A binder for an open protein surface has two chemical tasks: to shield oily side chains from water, and to supply partners for the polar groups it buries along the way. The site considered here poses both, with aromatic, aliphatic and polar residues spread over β-strands and their adjoining loops. It belongs to the Gnk2-homologous domain of At4g11521, a putative cysteine-rich receptor-like protein kinase from Arabidopsis thaliana.

Target sequence: QTCFNGYFKPNGTYDLNRRRILSSLASKVTAHNGFYSSTIGQNPNQMFIISMCIPGTKPERCSDCIKGSTDGLLRSCPNQTVGYVWPDCCMVRYSNISF

The starting design is a helical minibinder of 94 residues: MKEVKEFIKELKKIAKKFNKEEEKEEIRKFLKKYKKKFGLEKELEKVDVDKLFNIAKTQGKKSAHAAILARFGQFLIKKNPKLEKLFDKALSKI

In silico complex, binder last:
């Protein structure tokens, strides 16, 4: 897992945007055929999310991988504006840098 | 390493072409070329241009670009973990 770039205020708007999308990410990825990306919020608290599972991954395994990843990111990246992880069957990346 | 950087560069050009139905064939050829070049035909056989166009239509062309990077990156990083930073940088520059 990697935490990168600048810092945000815990419980500030960016952190709330981050926590909101990370908590629902597994259901959004499975509902979007294994790939989901979105933009949350507005400047200066805009956040960009991308997440996916390997094609053919069963929905339950996809969901478990993403939930484990988001839990890990929240623990490992307590206040960094970019966080990402690339486990075996999924990936999760949040960022304040647009794509 | 040179081949992955070339893939990222060529993908930037291809990702701007998610506009028209006839561009699907060019994108399909791009995917076939790099699946073969990286030996990922089996791993990526379910990555298809129709799903990528649906991503572009519903979530934007940058999301389709990110999807291609993520699909290839997942397997390439497995083979060479040092590529992780290269793919994160590429995702930041879409």
């Amino acid at each position: 897992q990697t935490c990168f770039n600048g810092y945000f205020k815990p419980n500030g708007t960016y952190d709330l945007n981050r926590r909101r999308i990370l908590s629902s990410l597994a259901s959004k990825v499975t509902a979007h055929n294994g790939f989901y990306s979105s933009t949350i919020g507005q400047n200066p608290n805009q956040m960009f999310i991308i997440s996916m599972c390997i094609p053919g991954t069963k929905p339950e395994r996809c969901s478990d991988c993403i939930k484990g990843s988001t839990d890990g990111l929240l623990r490992s990246c307590p206040n960094q504006t970019v966080g990402y992880v690339w486990p075996d069957c999924c990936m999760v990346r949040y960022s304040n840098i647009s794509f | 390493m040179k081949e992955v950087k070339e893939f990222i560069k060529e993908l930037k050009k291809i990702a701007k072409k998610f506009n028209k139905e006839e561009e699907k064939e060019e994108i399909r050829k791009f995917l076939k070329k790099y699946k073969k070049k990286f030996g990922l035909e089996k791993e990526l056989e379910k990555v298809d241009v129709d799903k990528l166009f649906n991503i572009a239509k519903t979530q934007g062309k940058k999301s389709a670009h990110a999807a291609i990077l993520a699909r290839f990156g997942q397997f390439l990083i497995k083979k060479n973990p040092k590529l992780e930073k290269l793919f994160d940088k590429a995702l930041s520059k879409i």

Every structure and outcome below is a computed prediction, with no experimental test behind it. Each mutant is made from, and compared with, the parent sequence, meaning the best design so far.

## Mutant 1: K62->L and A70->Q

In binder helix 4, K62 lies against target F99 and hydrogen-bonds to its backbone, while A70 packs against target M52. The predicted effect of K62->L with A70->Q is to reduce binding sharply, and no reliable complex emerges. Leucine cannot make the lysine's hydrogen bond, and glutamine may crowd a space suited to alanine, but the two effects cannot be separated.

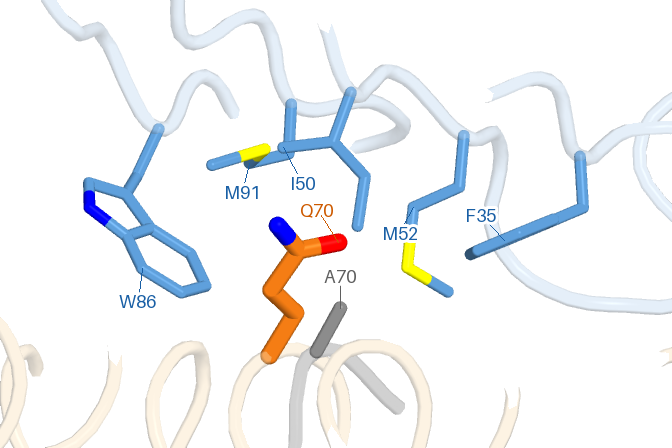
A70->Q among target F35, I50, M52, W86 and M91, with the old side chain gray, the new one orange and target residues blue. Each close-up shows one of several predicted models, with close polar atoms joined by dashes; only those that persist from model to model count as bonds in the text.

## Mutant 2: R71->N and I77->T

Binder R71 rests on target M52 and P55 and hydrogen-bonds to the backbone of C53; binder I77 contacts target W86. The model suggests that R71->N with I77->T has little effect on recognition, so the parent stays. N71 keeps both packing contacts without the hydrogen bond, and T77 only grazes target W86. New interactions, including a salt bridge from binder K78 to target D88, may offset the losses.

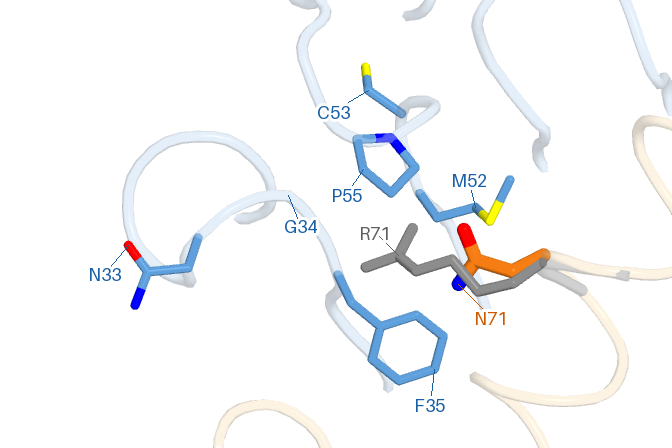
R71->N beside target G34, F35, M52, C53 and P55.

## Mutant 3: L69->V and L91->V

Binder L69 has no consistent target contact, whereas L91, in helix 5, packs against target R93. With both changed to valine, predicted affinity falls and the binding geometry becomes uncertain. Valine is shorter than leucine and less comfortable in a helix, so the cost could lie in the interface or in the binder's own fold.

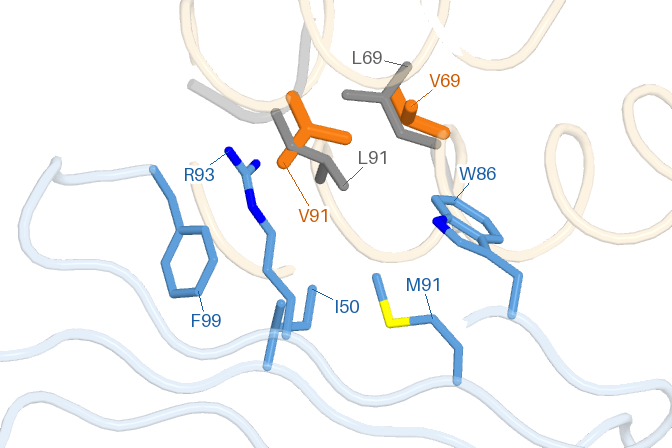
L91->V and L69->V, with target I50, W86, M91, R93 and F99.

## Mutant 4: K85->Y and L91->N

Binder K85 only brushes target Y84, and L91 leans on target R93. If K85->Y and L91->N are introduced, the computed verdict is severe impairment, with no dependable placement of the binder. Asparagine is a poor substitute for leucine's hydrocarbon surface, although the tyrosine may share the blame.

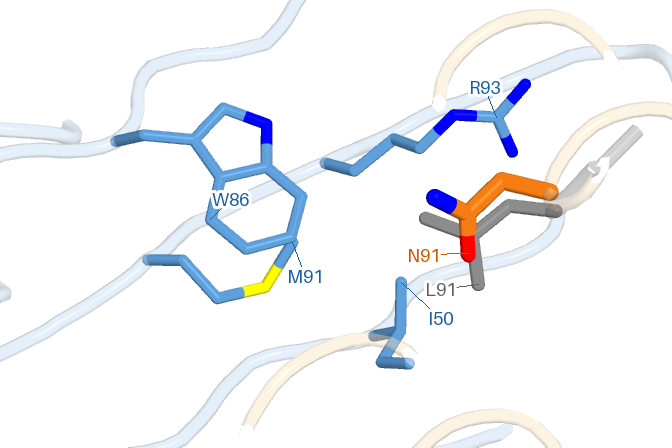
L91->N, laid onto the earlier design's pose, near target I50, W86, M91 and R93.

## Mutant 5: E84->Q and L91->R

Binder E84 lies against target Y84 and W86. E84->Q removes its charge, and L91->R adds a positive charge where leucine meets target R93. Relative to the parent sequence, modelled binding is greatly reduced. Repulsion between the two arginines is plausible, but there is no trustworthy structure in which to check it.

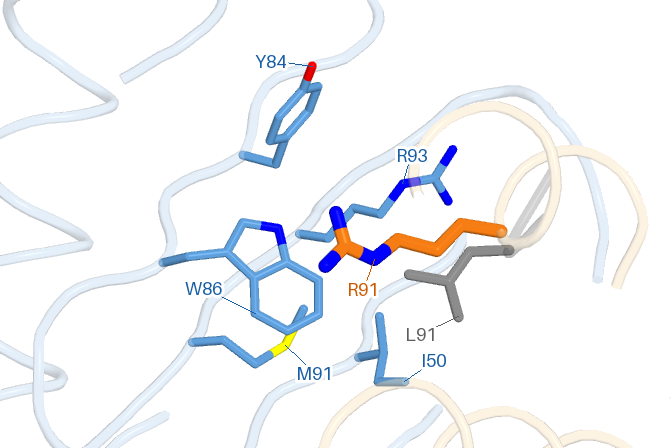
L91->R, laid onto the earlier design's pose, with target I50, Y84, W86, M91 and R93.

## Mutant 6: Q74->R and L91->M

Binder Q74 packs among target M52, I54 and W86 and hydrogen-bonds to the backbone of P87 and C90. Its mutation to arginine accompanies L91->M, opposite target R93. The model suggests that the pair hinders recognition, and it finds no convincing pose. A charge may be costly among such nonpolar neighbours, and flexible methionine may also fit less well than leucine.

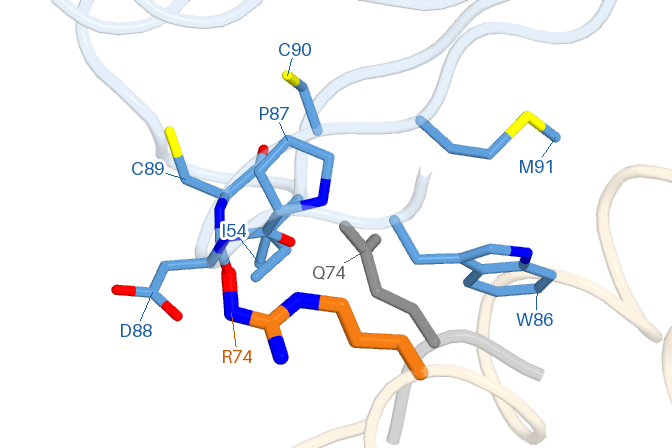
Q74->R near target I54, W86, P87, D88, C89 and C90.

## Mutant 7: A66->Y

The methyl group of binder A66, in helix 4, touches target I50. With A66->Y introduced, predicted affinity falls and the complex is poorly defined. This single mutation accounts for the loss, perhaps because a long, rigid ring with a polar tip does not suit the space beside target I50.

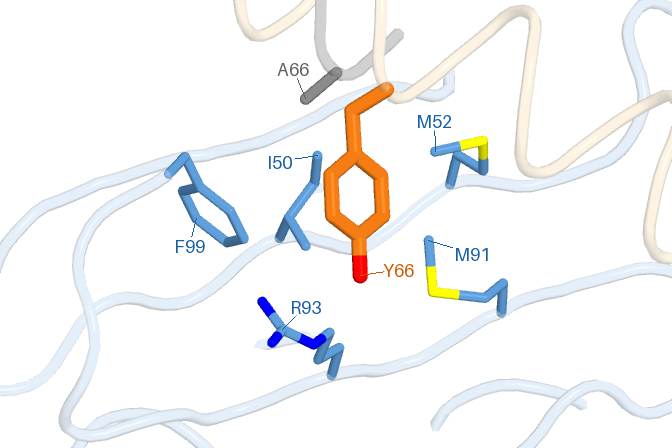
A66->Y with target I50, M52, M91, R93 and F99.

## Mutant 8: K78->E and E84->L

Binder K78 makes only glancing contact with target D88, while E84 rests on target Y84 and W86. For K78->E with E84->L, the computed verdict is impairment, without a reliable pose. The charge reversal may bring two carboxylates together, though the leucine's contribution is unknown.

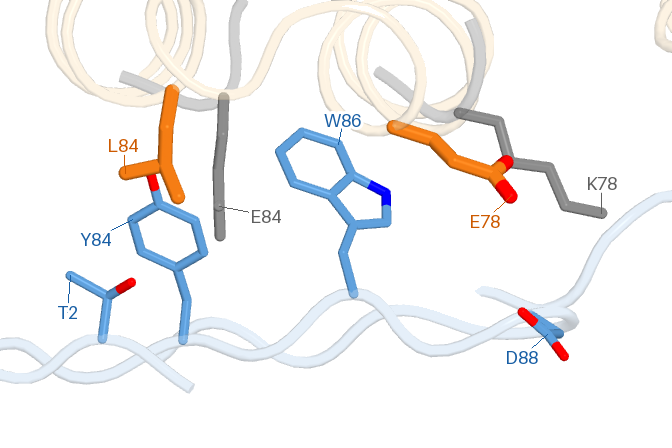
E84->L and K78->E with target T2, Y84, W86 and D88.

## Mutant 9: K51->Y and Q74->F

Binder K51, in helix 3, skims target N33. Binder Q74 sits among target M52, I54 and W86, bonding to the backbone of P87 and C90. The predicted effect of K51->Y with Q74->F is to improve binding greatly, and this mutant becomes the parent sequence.

F74 gives up the hydrogen bonds but keeps all three packing partners and adds target D88 and C89. Binder Q59, R71 and K78 gain bonds to the target backbone at F35, G34 and P87, respectively. Y51 hardly touches target F35, so burial of the phenyl ring is the likelier explanation, although neither mutation is tested alone.

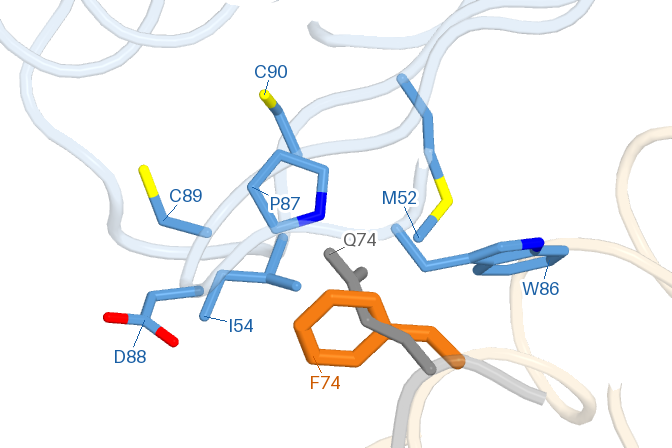
Q74->F among target M52, I54, W86, D88 and C89.

## Mutant 10: Y51->R and A66->D

Binder Y51 lies at the fringe of target F35, and A66 contacts target I50. The model suggests that Y51->R with A66->D badly hinders recognition, leaving the binder without a settled position. Stripping water from a carboxylate to place it against isoleucine would be expensive, though the arginine may also contribute.

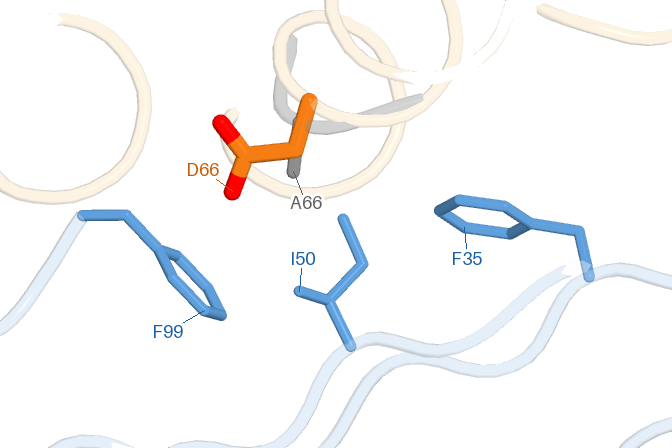
A66->D near target F35, I50 and F99.

## Mutant 11: A66->L and R71->Y

Binder A66 meets target I50, while R71 packs on target M52 and P55 and bonds to the backbone of G34 and C53. With A66->L and R71->Y introduced, predicted affinity rises, and both mutations pass into the parent sequence.

L66 spans target I50 and F99. Y71 keeps the arginine's packing and its bond to target G34, loses the bond to C53, and adds contact with F35. Binder K62 loses its hydrogen bond to target F99, and I94 its contact there. Broader nonpolar coverage probably outweighs these losses, but the credit belongs to the pair. Leucine may fit at 66 where tyrosine and aspartate apparently do not because it is both compact and nonpolar.

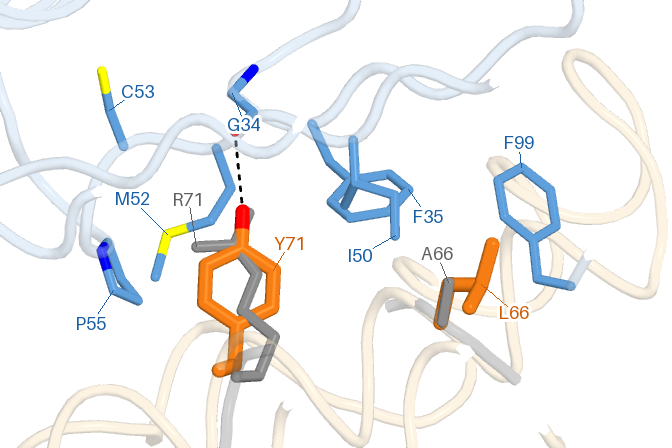
R71->Y and A66->L with target G34, F35, I50, M52, P55 and F99.

## Mutant 12: K62->R

Binder K62 now packs against target F99 without a hydrogen bond. If K62->R is introduced, the computed verdict is essentially no change, and lysine is retained. R62 keeps the packing and bonds to the backbone of target F99. Such a bond may merely replace one to water, bringing little net benefit.

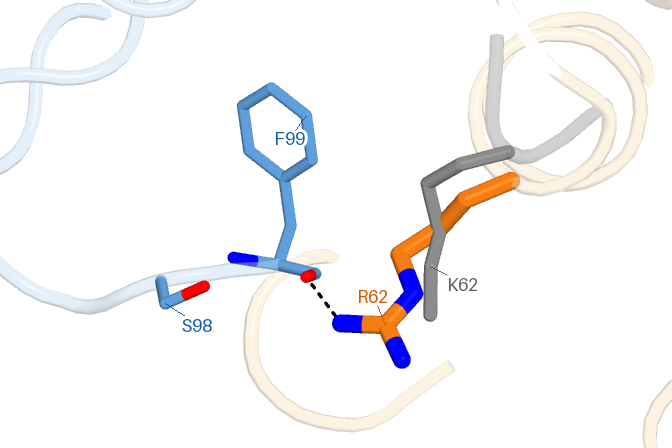
K62->R beside target S98 and F99.

## Mutant 13: Q59->W

Binder Q59, in helix 3, touches target H32, F35 and Y36 and hydrogen-bonds to the backbone of F35 and S37. The predicted effect of Q59->W is to reduce binding drastically. W59 packs on target F35, Y36 and S37 but makes neither bond. Three more disappear, from binder Y51, S63 and Y71 to target N33, S37 and G34, respectively. The bulky indole seems to disturb a whole polar network that glutamine's amide supports.

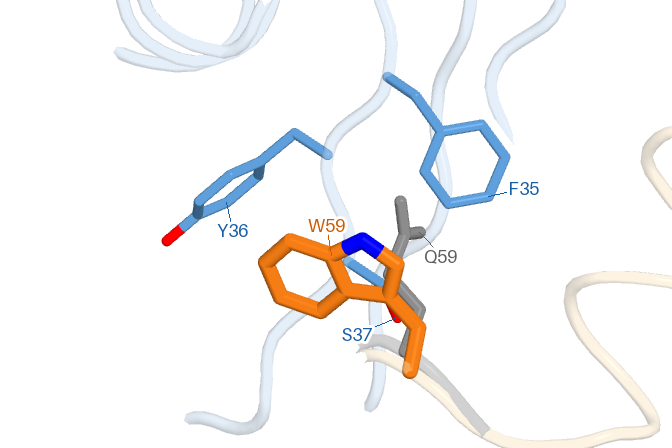
Q59->W by target F35, Y36 and S37, with the old binder laid onto the new pose.

## Mutant 14: Q59->W and L91->W

Here Q59->W, at the residue bonded to target F35 and S37, is combined with L91->W, where leucine contacts target I50 and R93. The model suggests that the pair strongly hinders recognition. W91 additionally reaches target W86 and M91, but the hydrogen bonds of binder positions 59, 63 and 71 are again missing. Since Q59->W alone causes a large predicted loss, we learn only that W91 does not rescue it.

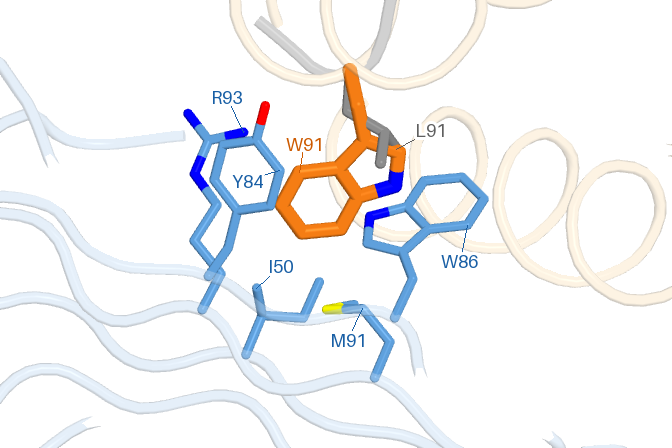
L91->W among target I50, W86, M91 and R93, with the old binder laid onto the new pose.

## Mutant 15: I94->V

Binder I94, the C-terminal residue, has no persistent target contact in the current parent. With I94->V introduced, predicted affinity rises, and the mutant becomes the parent sequence. V94 packs against target F99, binder K62 trades packing on that residue for a backbone hydrogen bond, and binder E84 gains a bond to target Y84. The smaller side chain may let the chain end settle more closely.

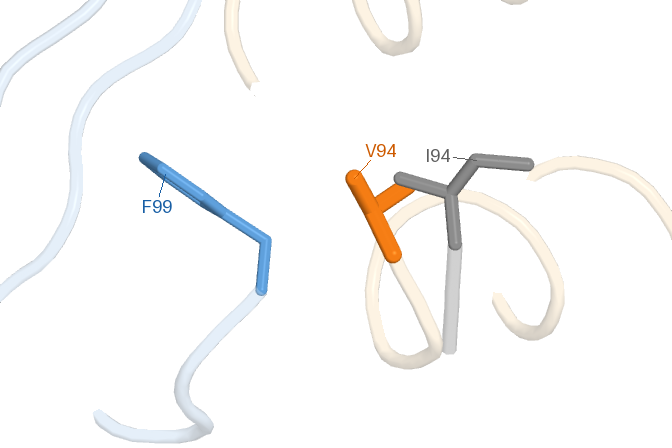
I94->V next to target F99.

## Mutant 16: Y51->L and I55->V

In this parent, binder Y51 packs on target N33 and hydrogen-bonds to its backbone, while I55 contacts target F35. For Y51->L with I55->V, the computed verdict is impairment. V55 still reaches target F35, but L51 makes no lasting contact, and binder Y71 loses its bond to target G34. A looser hold on this loop is the likely cause, though either mutation could contribute.

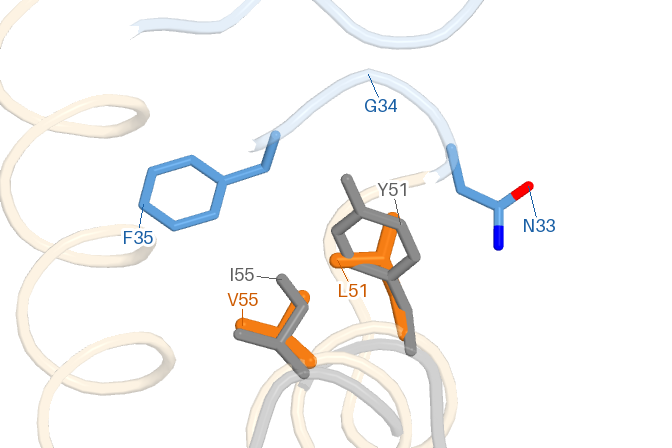
Y51->L and I55->V with target N33, G34 and F35.

## Mutant 17: N54->D and F74->M

Binder N54 grazes target N33, and F74 contacts target M52, I54, W86, D88 and C89. The predicted effect of N54->D with F74->M is to reduce binding. D54 has no stable partner. M74 retains target M52, I54 and W86 but exchanges D88 and C89 for C90. A flexible chain may fill this space less well than a flat ring, although the added charge could also matter.

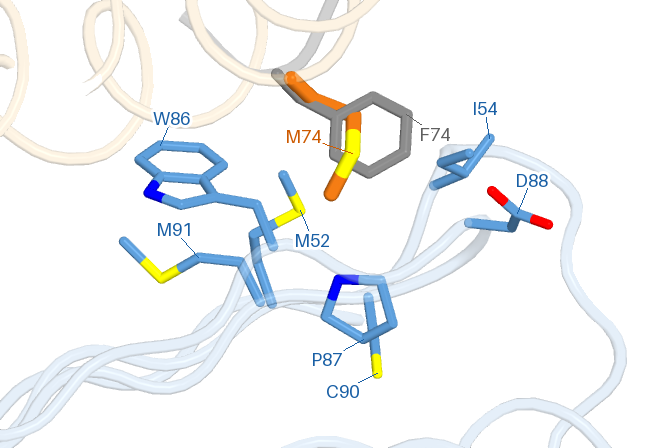
F74->M among target M52, I54, W86, D88 and C90.

## Mutant 18: S63->M

Binder S63, in helix 4, hydrogen-bonds to target S37. The model suggests that S63->M severely hinders recognition. M63 packs against target S37 and F99 without that bond, and binder E84 loses its bond to target Y84. Methionine probably covers a polar group without satisfying it, and its length may strain the fit.

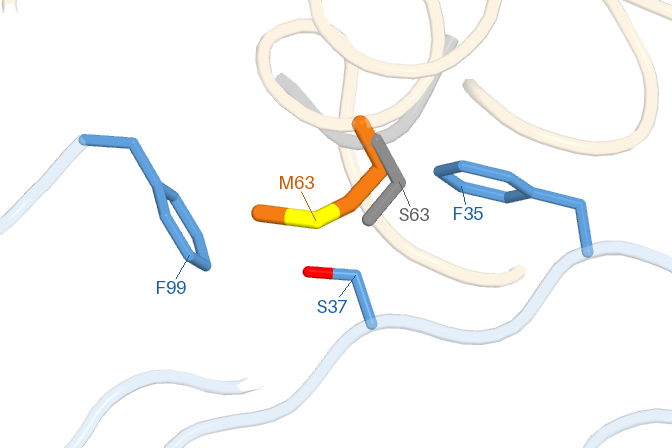
S63->M near target F35, S37 and F99.

## Mutant 19: Y51->D and L91->E

Binder Y51 holds target N33 through packing and a backbone bond, and L91 rests on target I50 and R93. With Y51->D and L91->E introduced, predicted affinity falls steeply and no credible pose remains. Glutamate might pair with target R93, but it would also bring charge against I50, and aspartate lacks the tyrosine's reach. Either could explain the loss.

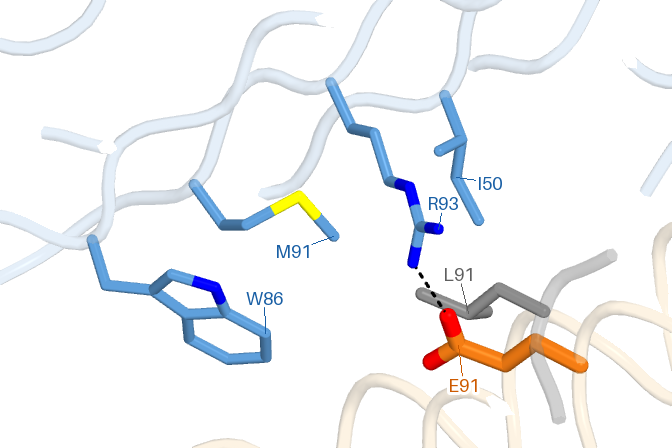
L91->E near target I50, W86, M91 and R93.

## What the target asks of a binder

The best design is mutant 15, which carries K51->Y, A66->L, R71->Y, Q74->F and I94->V. Its interface is modelled with confidence, and its predicted binding is far better than that of the starting design.

Final sequence: MKEVKEFIKELKKIAKKFNKEEEKEEIRKFLKKYKKKFGLEKELEKVDVDYLFNIAKTQGKKSAHLAILAYFGFFLIKKNPKLEKLFDKALSKV

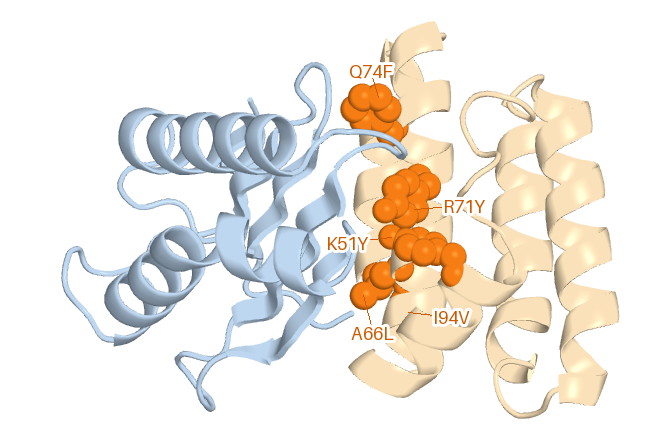
The final complex, with the target pale blue, the binder pale orange and side chains that differ from the start as orange spheres.

The predictions favor a nonpolar face on binder helix 4: phenylalanine at 74 against target M52, I54 and W86, leucine at 66 across target I50 and F99, and tyrosine at 71 over target F35, M52 and P55. These entered in paired mutations, so their individual worth is inferred. Valine at 94, tested alone, is preferred to isoleucine and adds contact with target F99.

Along target N33 to S37, the predictions favor hydrogen bonding. Glutamine at binder position 59 and a small serine at 63 have the clearest support, while the tyrosines at 51 and 71 bond to the target's loop backbone. Lysine and arginine serve about equally at 62. In helix 5, binder D88 forms a salt bridge with target R93, and leucine is the safest choice at 91, although every replacement there came with a second mutation.

The predictions argue against bulky nonpolar residues at binder positions 59 and 63, against tyrosine at 66 and, less directly, against charge at 66, 74 or 91. They favor added nonpolar surface only where it fits and leaves the neighbouring hydrogen-bond network largely intact.